# Tuning a minibinder against a tRNA-specific adenosine deaminase

The starting design was a 90-residue minibinder that laid its third helix against a tRNA-specific adenosine deaminase from Eubacteriales.

Target: MTDEEIMRRCIALAEKATENGDVPVGAVVVRRSSGEIVGEGYNRREADGCSLAHAELMAIKQASETLGGWHLTDCALYVTLEPCAMCAGAVINSRVDEVIWGASDPRFGACGSKIDLFSLGFNHTPAVRSGVLADECAALLKSFFRKLRERGKRRSRGGDVND

Starting binder: GVEARRKEIAEMKEDLAEVEEDYSPYPLDEEEAREWIKKQVKENPDLFGEGDIYPFMVFIDLAVSELIFMKYMLRKAEEKLEEEEEEEEQ

Predicted complex (target, then binder):
């Protein structure tokens, strides 16, 4: 599978997050040597009531279960949005060899936007690539925010209430 | 091309202004927003209940994320246009 094919799968996963009012982020872990998807996740912060329920952590957890260990060497993490500090830390702890994302995250991105956690000299440094289907990944976020604003307008005709 | 990028940027600026206006009724600072919605619950009980506080705080956090994201995308498009204009001058 190409980078774009894998990222399109992440996009489809991200769309599932919106069904529960979650920001649309999707992630996939691929075993590099085989091209096999070994873990998948999408953002479930609102759905699970849990600040740890990011797409990346779900995908990494599933990959560890599939492969039977916490070392995810020979794996690449694909995600629609640049990982935050929590998820970048999980990449380091799990020894994921490569991280690929679509859209940059100027507010929380810890792989080059807000900070670069991978440049700090920890005991593991993944290879990184960005911008895979960046416009499509950004469009997911734009569409989600637009729908949020539209719902807010309908509820606030007599007040300033969001759903 | 350069002309297509200029049109894109003009549209992005219009979109940003519209979104800023949509959010203008609300304080976007987290602490101020929390106090604002608590006041609405107390003063406007026909419109707001205690159950609105949490969803409102989520809405405000997402509003901040949207504005930051839009401003970032606009800045990147402007940087790309500048590069493209320099290439045409050569």
């Amino acid at each position: 599978m190409t980078d774009e094919e894998i990222m399109r799968r992440c996009i489809a996963l991200a769309e599932k997050a919106t069904e529960n009012g979650d920001v649309p982020v999707g992630a996939v872990v691929v075993r590099r040597s085989s091209g096999e998807i070994v873990g998948e996740g999408y953002n479930r912060r609102e759905a699970d009531g849990c600040s740890l329920a990011h797409a990346e952590l779900m995908a990494i957890k599933q990959a560890s279960e599939t492969l039977g260990g916490w070392h995810l060497t020979d794996c690449a993490l694909y995600v629609t949005l640049e990982p935050c500090a929590m998820c970048a830390g999980a990449v380091i702890n799990s020894r994921v060899d490569e991280v690929i994302w679509g859209a940059s995250d100027p507010r929380f991105g810890a792989c080059g936007s807000k900070i670069d956690l991978f440049s700090l000299g920890f005991n593991h440094t993944p290879a990184v690539r960005s911008g895979v289907l960046a416009d499509e990944c950004a469009a997911l976020l734009k569409s989600f925010f637009r729908k949020l604003r539209e719902r807010g307008k309908r509820r606030s005709r007599g007040g300033d209430v969001n759903d | 091309g350069v002309e297509a990028r200029r049109k894109e940027i003009a549209e992005m600026k219009e979109d940003l202004a519209e979104v800023e206006e949509d959010y203008s009724p609300y304080p976007l600072d987290e602490e101020e927003a929390r106090e604002w919605i608590k006041k609405q619950v107390k003063e406007n009980p026909d419109l707001f209940g205690e159950g609105d506080i949490y969803p409102f705080m989520v809405f405000i956090d997402l509003a901040v994320s949207e504005l930051i994201f839009m401003k970032y995308m606009l800045r990147k498009a402007e940087e790309k246009l500048e590069e493209e204009e320099e290439e045409e001058e050569q």

On that helix, Leu62 packed against the target's Phe144, Phe145 and Leu148, while Asp61 formed a salt bridge with target Arg107. From the first helix, Asp22 paired with target Arg149 and Lys153.

All structures and mutation effects here came from prediction, not measurement. Each step modified the incumbent, the best design so far, and was judged against it.

## 1. Ile68→Met

The model said Ile68→Met left the interface intact. Both side chains packed on target Pro106 and Arg107, suggesting that either hydrophobic shape suited this spot. Ile68 stayed.

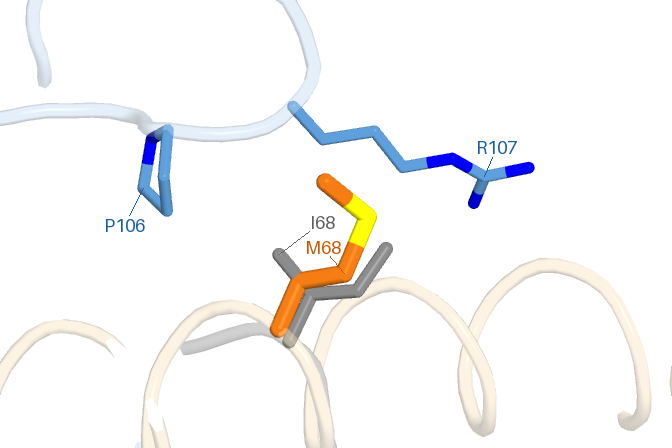
Ile68→Met beside target Pro106 and Arg107, with the old side chain gray, the new one orange and target residues blue. These views use one predicted model apiece and draw its polar contacts as dashes; the text goes by what most predictions agree on, which may be fewer bonds.

## 2. Asp22→Pro/Leu62→Ala

This variant's predicted grip loosened sharply, and it was dropped. No reliable pose emerged. Proline removed the charge facing target Arg149 and Lys153, and alanine removed most of the bulk covering Phe144, Phe145 and Leu148. Either loss could have been responsible.

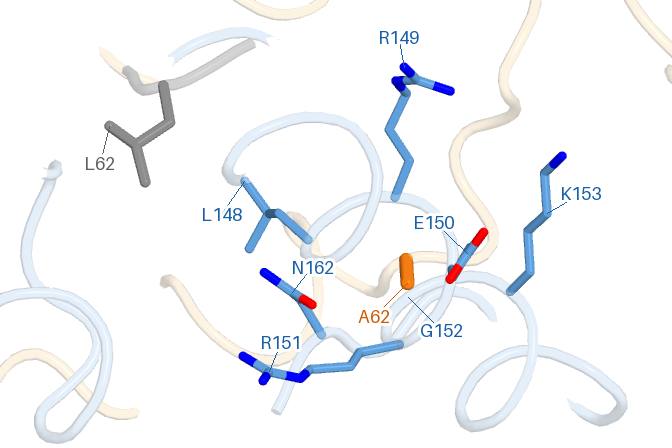
Leu62→Ala, overlaid on the earlier pose, with target residues including Leu148, Arg149 and Lys153.

## 3. Tyr23→His/Leu62→Phe

With this pair, binding was expected to decrease, so the incumbent stood. His23 still touched target Arg149, and Phe62 added target Val23 to leucine's contacts. However, binder Tyr54 and Val58 lost target Glu46, and Phe59 lost Leu148, perhaps because the helix shifted.

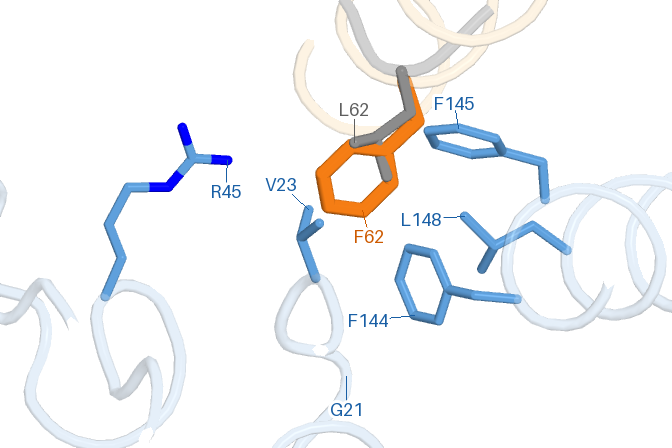
Leu62→Phe among target Val23, Phe144, Phe145 and Leu148.

## 4. Asp22→Ser/Tyr54→Lys/Asp61→Tyr/Met73→Leu

With these mutations, the binder fell far short of the incumbent in prediction and was discarded. The model could not place it confidently. Removing both aspartates plausibly hurt against target Arg107, Arg149 and Lys153, but the tyrosine bonded to Glu46 had gone too. Met73 had made no lasting contact.

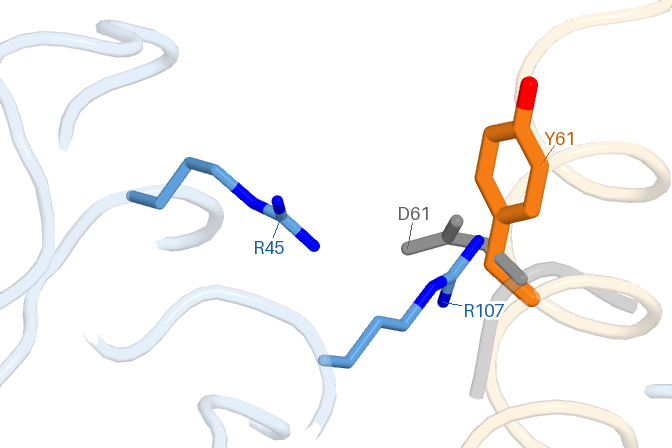
Asp61→Tyr, overlaid on the earlier pose, near target Arg45 and Arg107.

## 5. Val19→Ala/Tyr26→Phe

The model said this pair left the interface about as strong. Ala19 still reached target Arg149, and Phe26 rested on Ser156, which tyrosine had only grazed. Neither was kept.

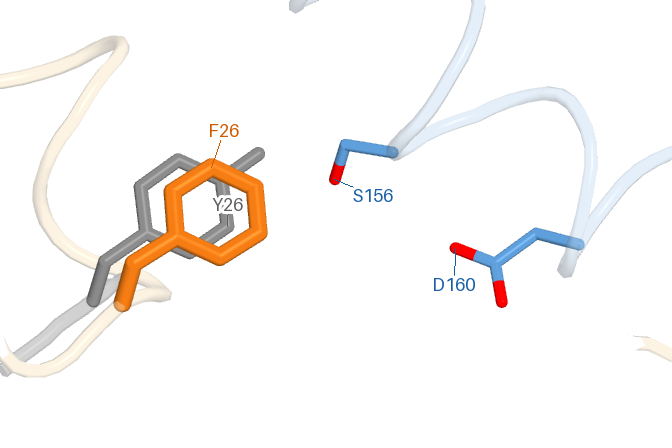
Tyr26→Phe near target Ser156 and Asp160.

## 6. Pro25→Lys

The predicted grip tightened, making this the incumbent. Proline had made no consistent contact, whereas lysine hydrogen-bonded to target Ser156. That bond, or a freer loop, may have outweighed two lost salt bridges: binder Asp22 to target Arg149, and binder Asp52 to target Arg155.

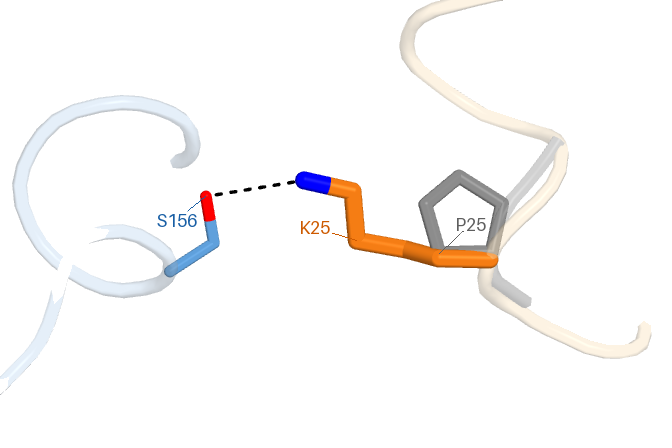
Pro25→Lys beside target Ser156.

## 7. Tyr54→Trp/Asp61→Asn

Binding was expected to fall steeply with this pair, which was rejected. There was no trustworthy pose to inspect. Asparagine resembles aspartate but cannot form its salt bridge to target Arg107, and tryptophan lacks the hydroxyl tyrosine could offer Glu46. Their effects could not be separated.

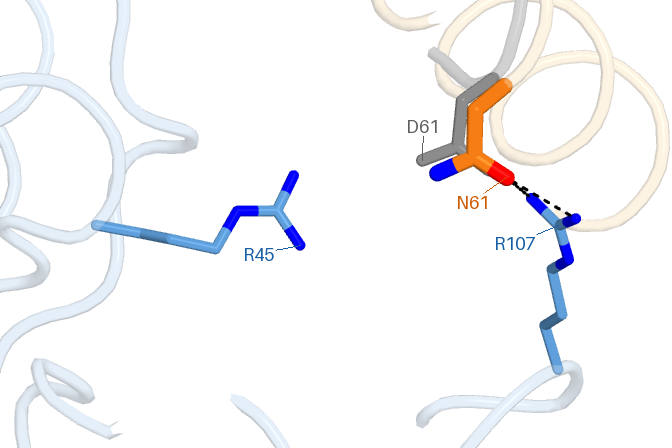
Asp61→Asn near target Arg45 and Arg107.

## 8. Val19→Gln

With Gln19, the modelled binder badly underperformed the incumbent, so valine stayed. Valine had packed on target Arg149, and the variant had no dependable pose. Since alanine had been tolerated in step 5, glutamine's length or polarity seemed the likelier problem.

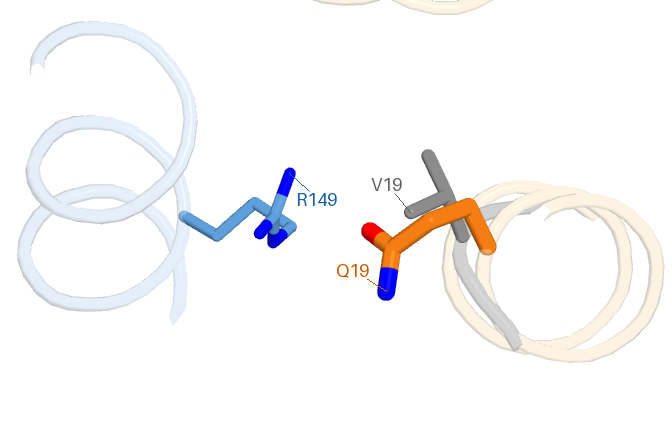
Val19→Gln beside target Arg149.

## 9. Tyr54→His/Leu62→Tyr/Ile68→Met/Phe69→Leu

The model said this set strengthened the interface, and it became the incumbent. Tyr62 covered target Val23, Phe144, Phe145 and Leu148, and hydrogen-bonded to the backbone of Gly21, something phenylalanine's side chain could not do in step 3. His54 preserved the bond to target Glu46, Met68 kept isoleucine's contacts, and Leu69 retained Leu141 while giving up Ala138 and Lys142.

Elsewhere, binder Asp22 regained its bridge to target Arg149, Met73 reached Lys142, and Phe59 left Leu148. Tyr62 offered a tempting explanation, but it was not tested alone.

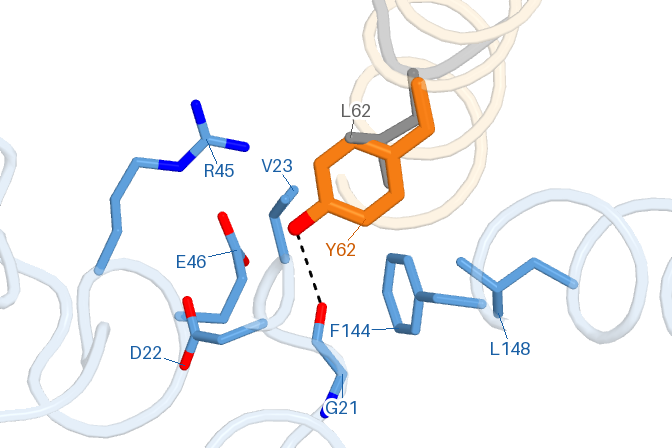
Leu62→Tyr among target Gly21, Val23, Phe144 and Leu148.

## 10. Lys25→Leu/Tyr62→Leu

The predicted grip loosened greatly, and the incumbent stayed. Leu62 kept the hydrophobic contacts but lost the bond to target Gly21, while Leu25 merely brushed Ser156. Binder Asp61 also lost a bridge to target Arg45, and Ser65 stopped packing on Phe145. These polar links probably mattered, though their shares were unclear.

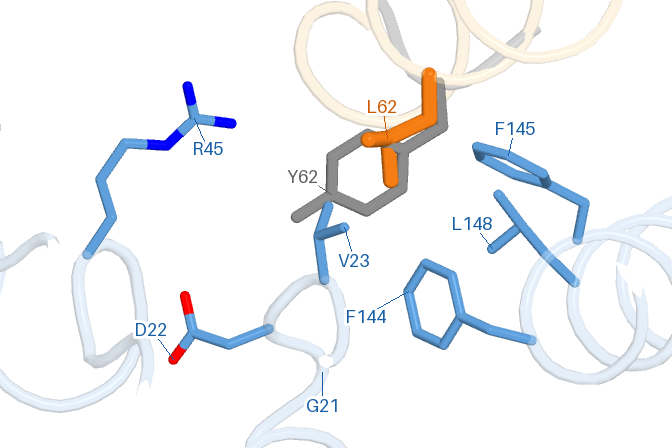
Tyr62→Leu near target Gly21, Val23, Phe144, Phe145 and Leu148.

## 11. Glu85→Leu

With Leu85, binding was expected to stay level. Neither residue held any steady contact with the target, which likely explained the indifference. Glu85 remained.

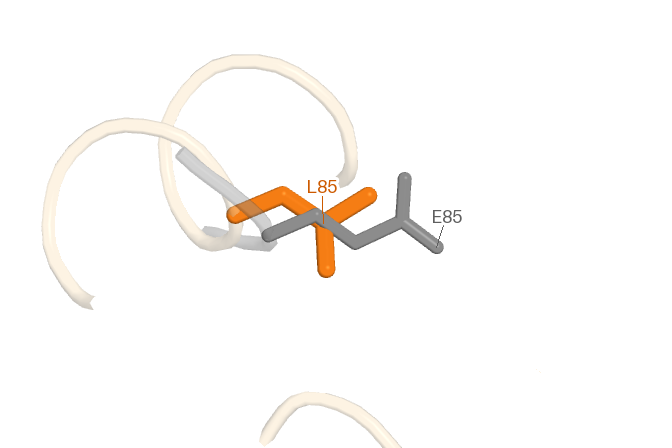
Glu85→Leu, with no target residue close enough to draw.

## 12. Tyr26→His/His54→Phe/Val58→Leu/Leu69→Pro

Carrying these mutations, the binder was predicted to trail the incumbent by far, and it was set aside. Its placement was uncertain. Proline may have disrupted the main helix where leucine had met target Leu141. Phe54 also could not replace histidine's bond to Glu46, and the changes at 26 and 58 further blurred the cause.

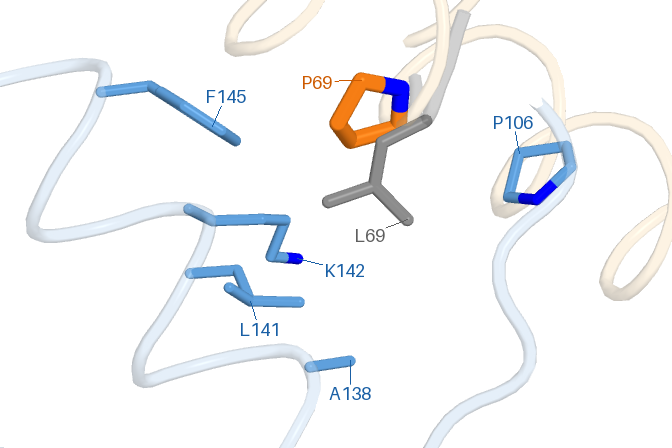
Leu69→Pro, overlaid on the earlier pose, near target Ala138, Leu141, Lys142 and Phe145.

## 13. Asp61→Glu/Tyr62→Glu

The model said this pair severely weakened the interface, so neither was kept. Glu61 held its salt bridge to target Arg45 and its backbone hydrogen bond to Arg107, but lost the Arg107 salt bridge. Glu62 paired with Arg45 while losing Gly21 and Phe144. Binder Phe59 regained target Leu148, and Val58 left Glu46. Placing a charge against the hydrophobic patch was probably costly.

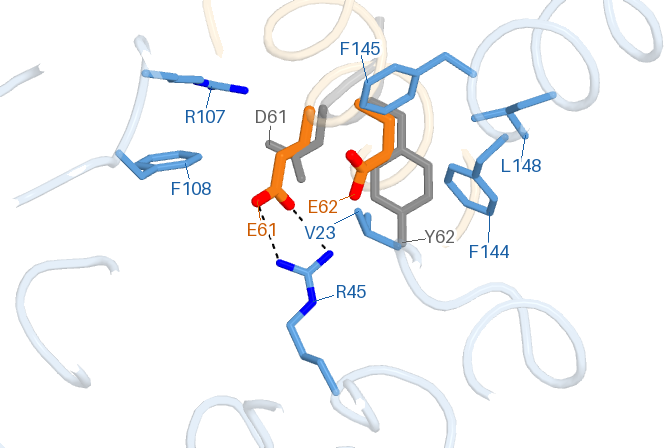
Asp61→Glu/Tyr62→Glu among target Arg45, Arg107, Phe144, Phe145 and Leu148.

## 14. Phe59→Tyr/Met73→Glu

The predicted grip tightened, and this variant took over as incumbent. Tyr59 packed on target Leu148 and Gly152, where phenylalanine had no longer made steady contact. Glu73 gave up methionine's contact with Ala138 but added a salt bridge to Lys142. Better coverage and matched charge could both have contributed.

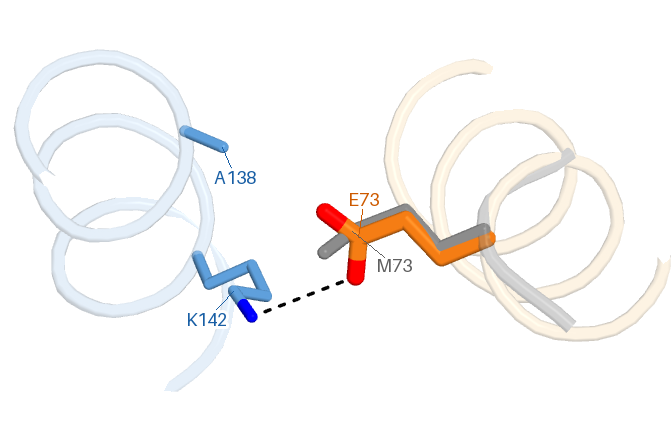
Met73→Glu beside target Ala138 and Lys142.

## 15. Val58→Asp/Glu73→Tyr

Binding was expected to drop heavily with this pair, and the incumbent stood. Asp58 lost valine's packing on target Glu46, plausibly through charge repulsion. Tyr73 traded the Lys142 bridge for packing on Ala138 and a hydrogen bond to Ser104's backbone. Binder Tyr62 gained a bond to target Arg45, but His54 lost Glu46, Tyr59 lost Gly152, and Asp61 lost its Arg45 bridge.

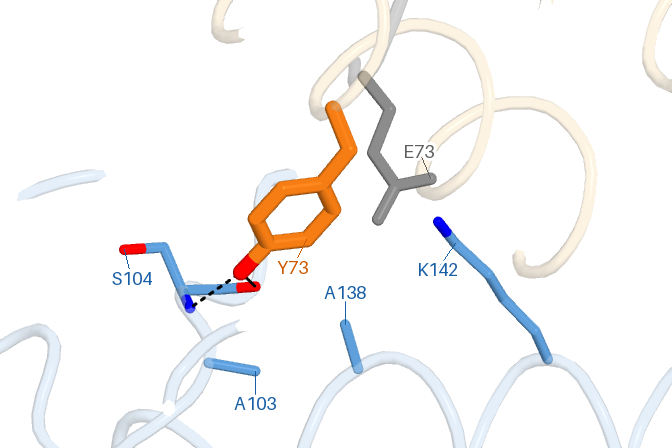
Glu73→Tyr near target Ser104, Ala138 and Lys142.

## What this target wants

The best design came from step 14 and carried the mutations of steps 6, 9 and 14. It had a confident modelled interface and was predicted to bind far better than the start.

Final binder: GVEARRKEIAEMKEDLAEVEEDYSKYPLDEEEAREWIKKQVKENPDLFGEGDIHPFMVYIDYAVSELMLMKYELRKAEEKLEEEEEEEEQ

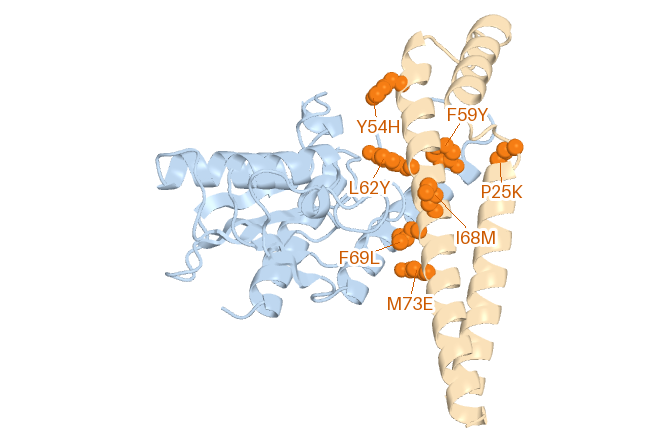
The final complex, with the target pale blue, the binder pale orange and side chains differing from the start as orange spheres.

The predictions favored a hydrophobic center ringed by polar partners. At binder position 62, that meant tyrosine, covering target Val23, Phe144, Phe145 and Leu148 while bonding to Gly21. Binder Tyr59, Met68 (or isoleucine), Leu69 and Tyr72 extended the packing.

Around this center, they favored acids facing the target's basic residues: Asp22 against Arg149 and Lys153, Asp61 against Arg45 and Arg107, Glu66 against Arg149, and Glu73 against Lys142. Target Glu46 was best served by a hydrogen-bonding residue at binder position 54 and valine at 58. Lysine was favored at 25, although its bond to target Ser156 was not among the final contacts.

The clearest thing to avoid was glutamine at binder position 19. The predictions also disfavored variants that replaced Asp22 or Asp61, put alanine or glutamate at 62, an acid at 58 or proline at 69, though each of those changes came with other mutations.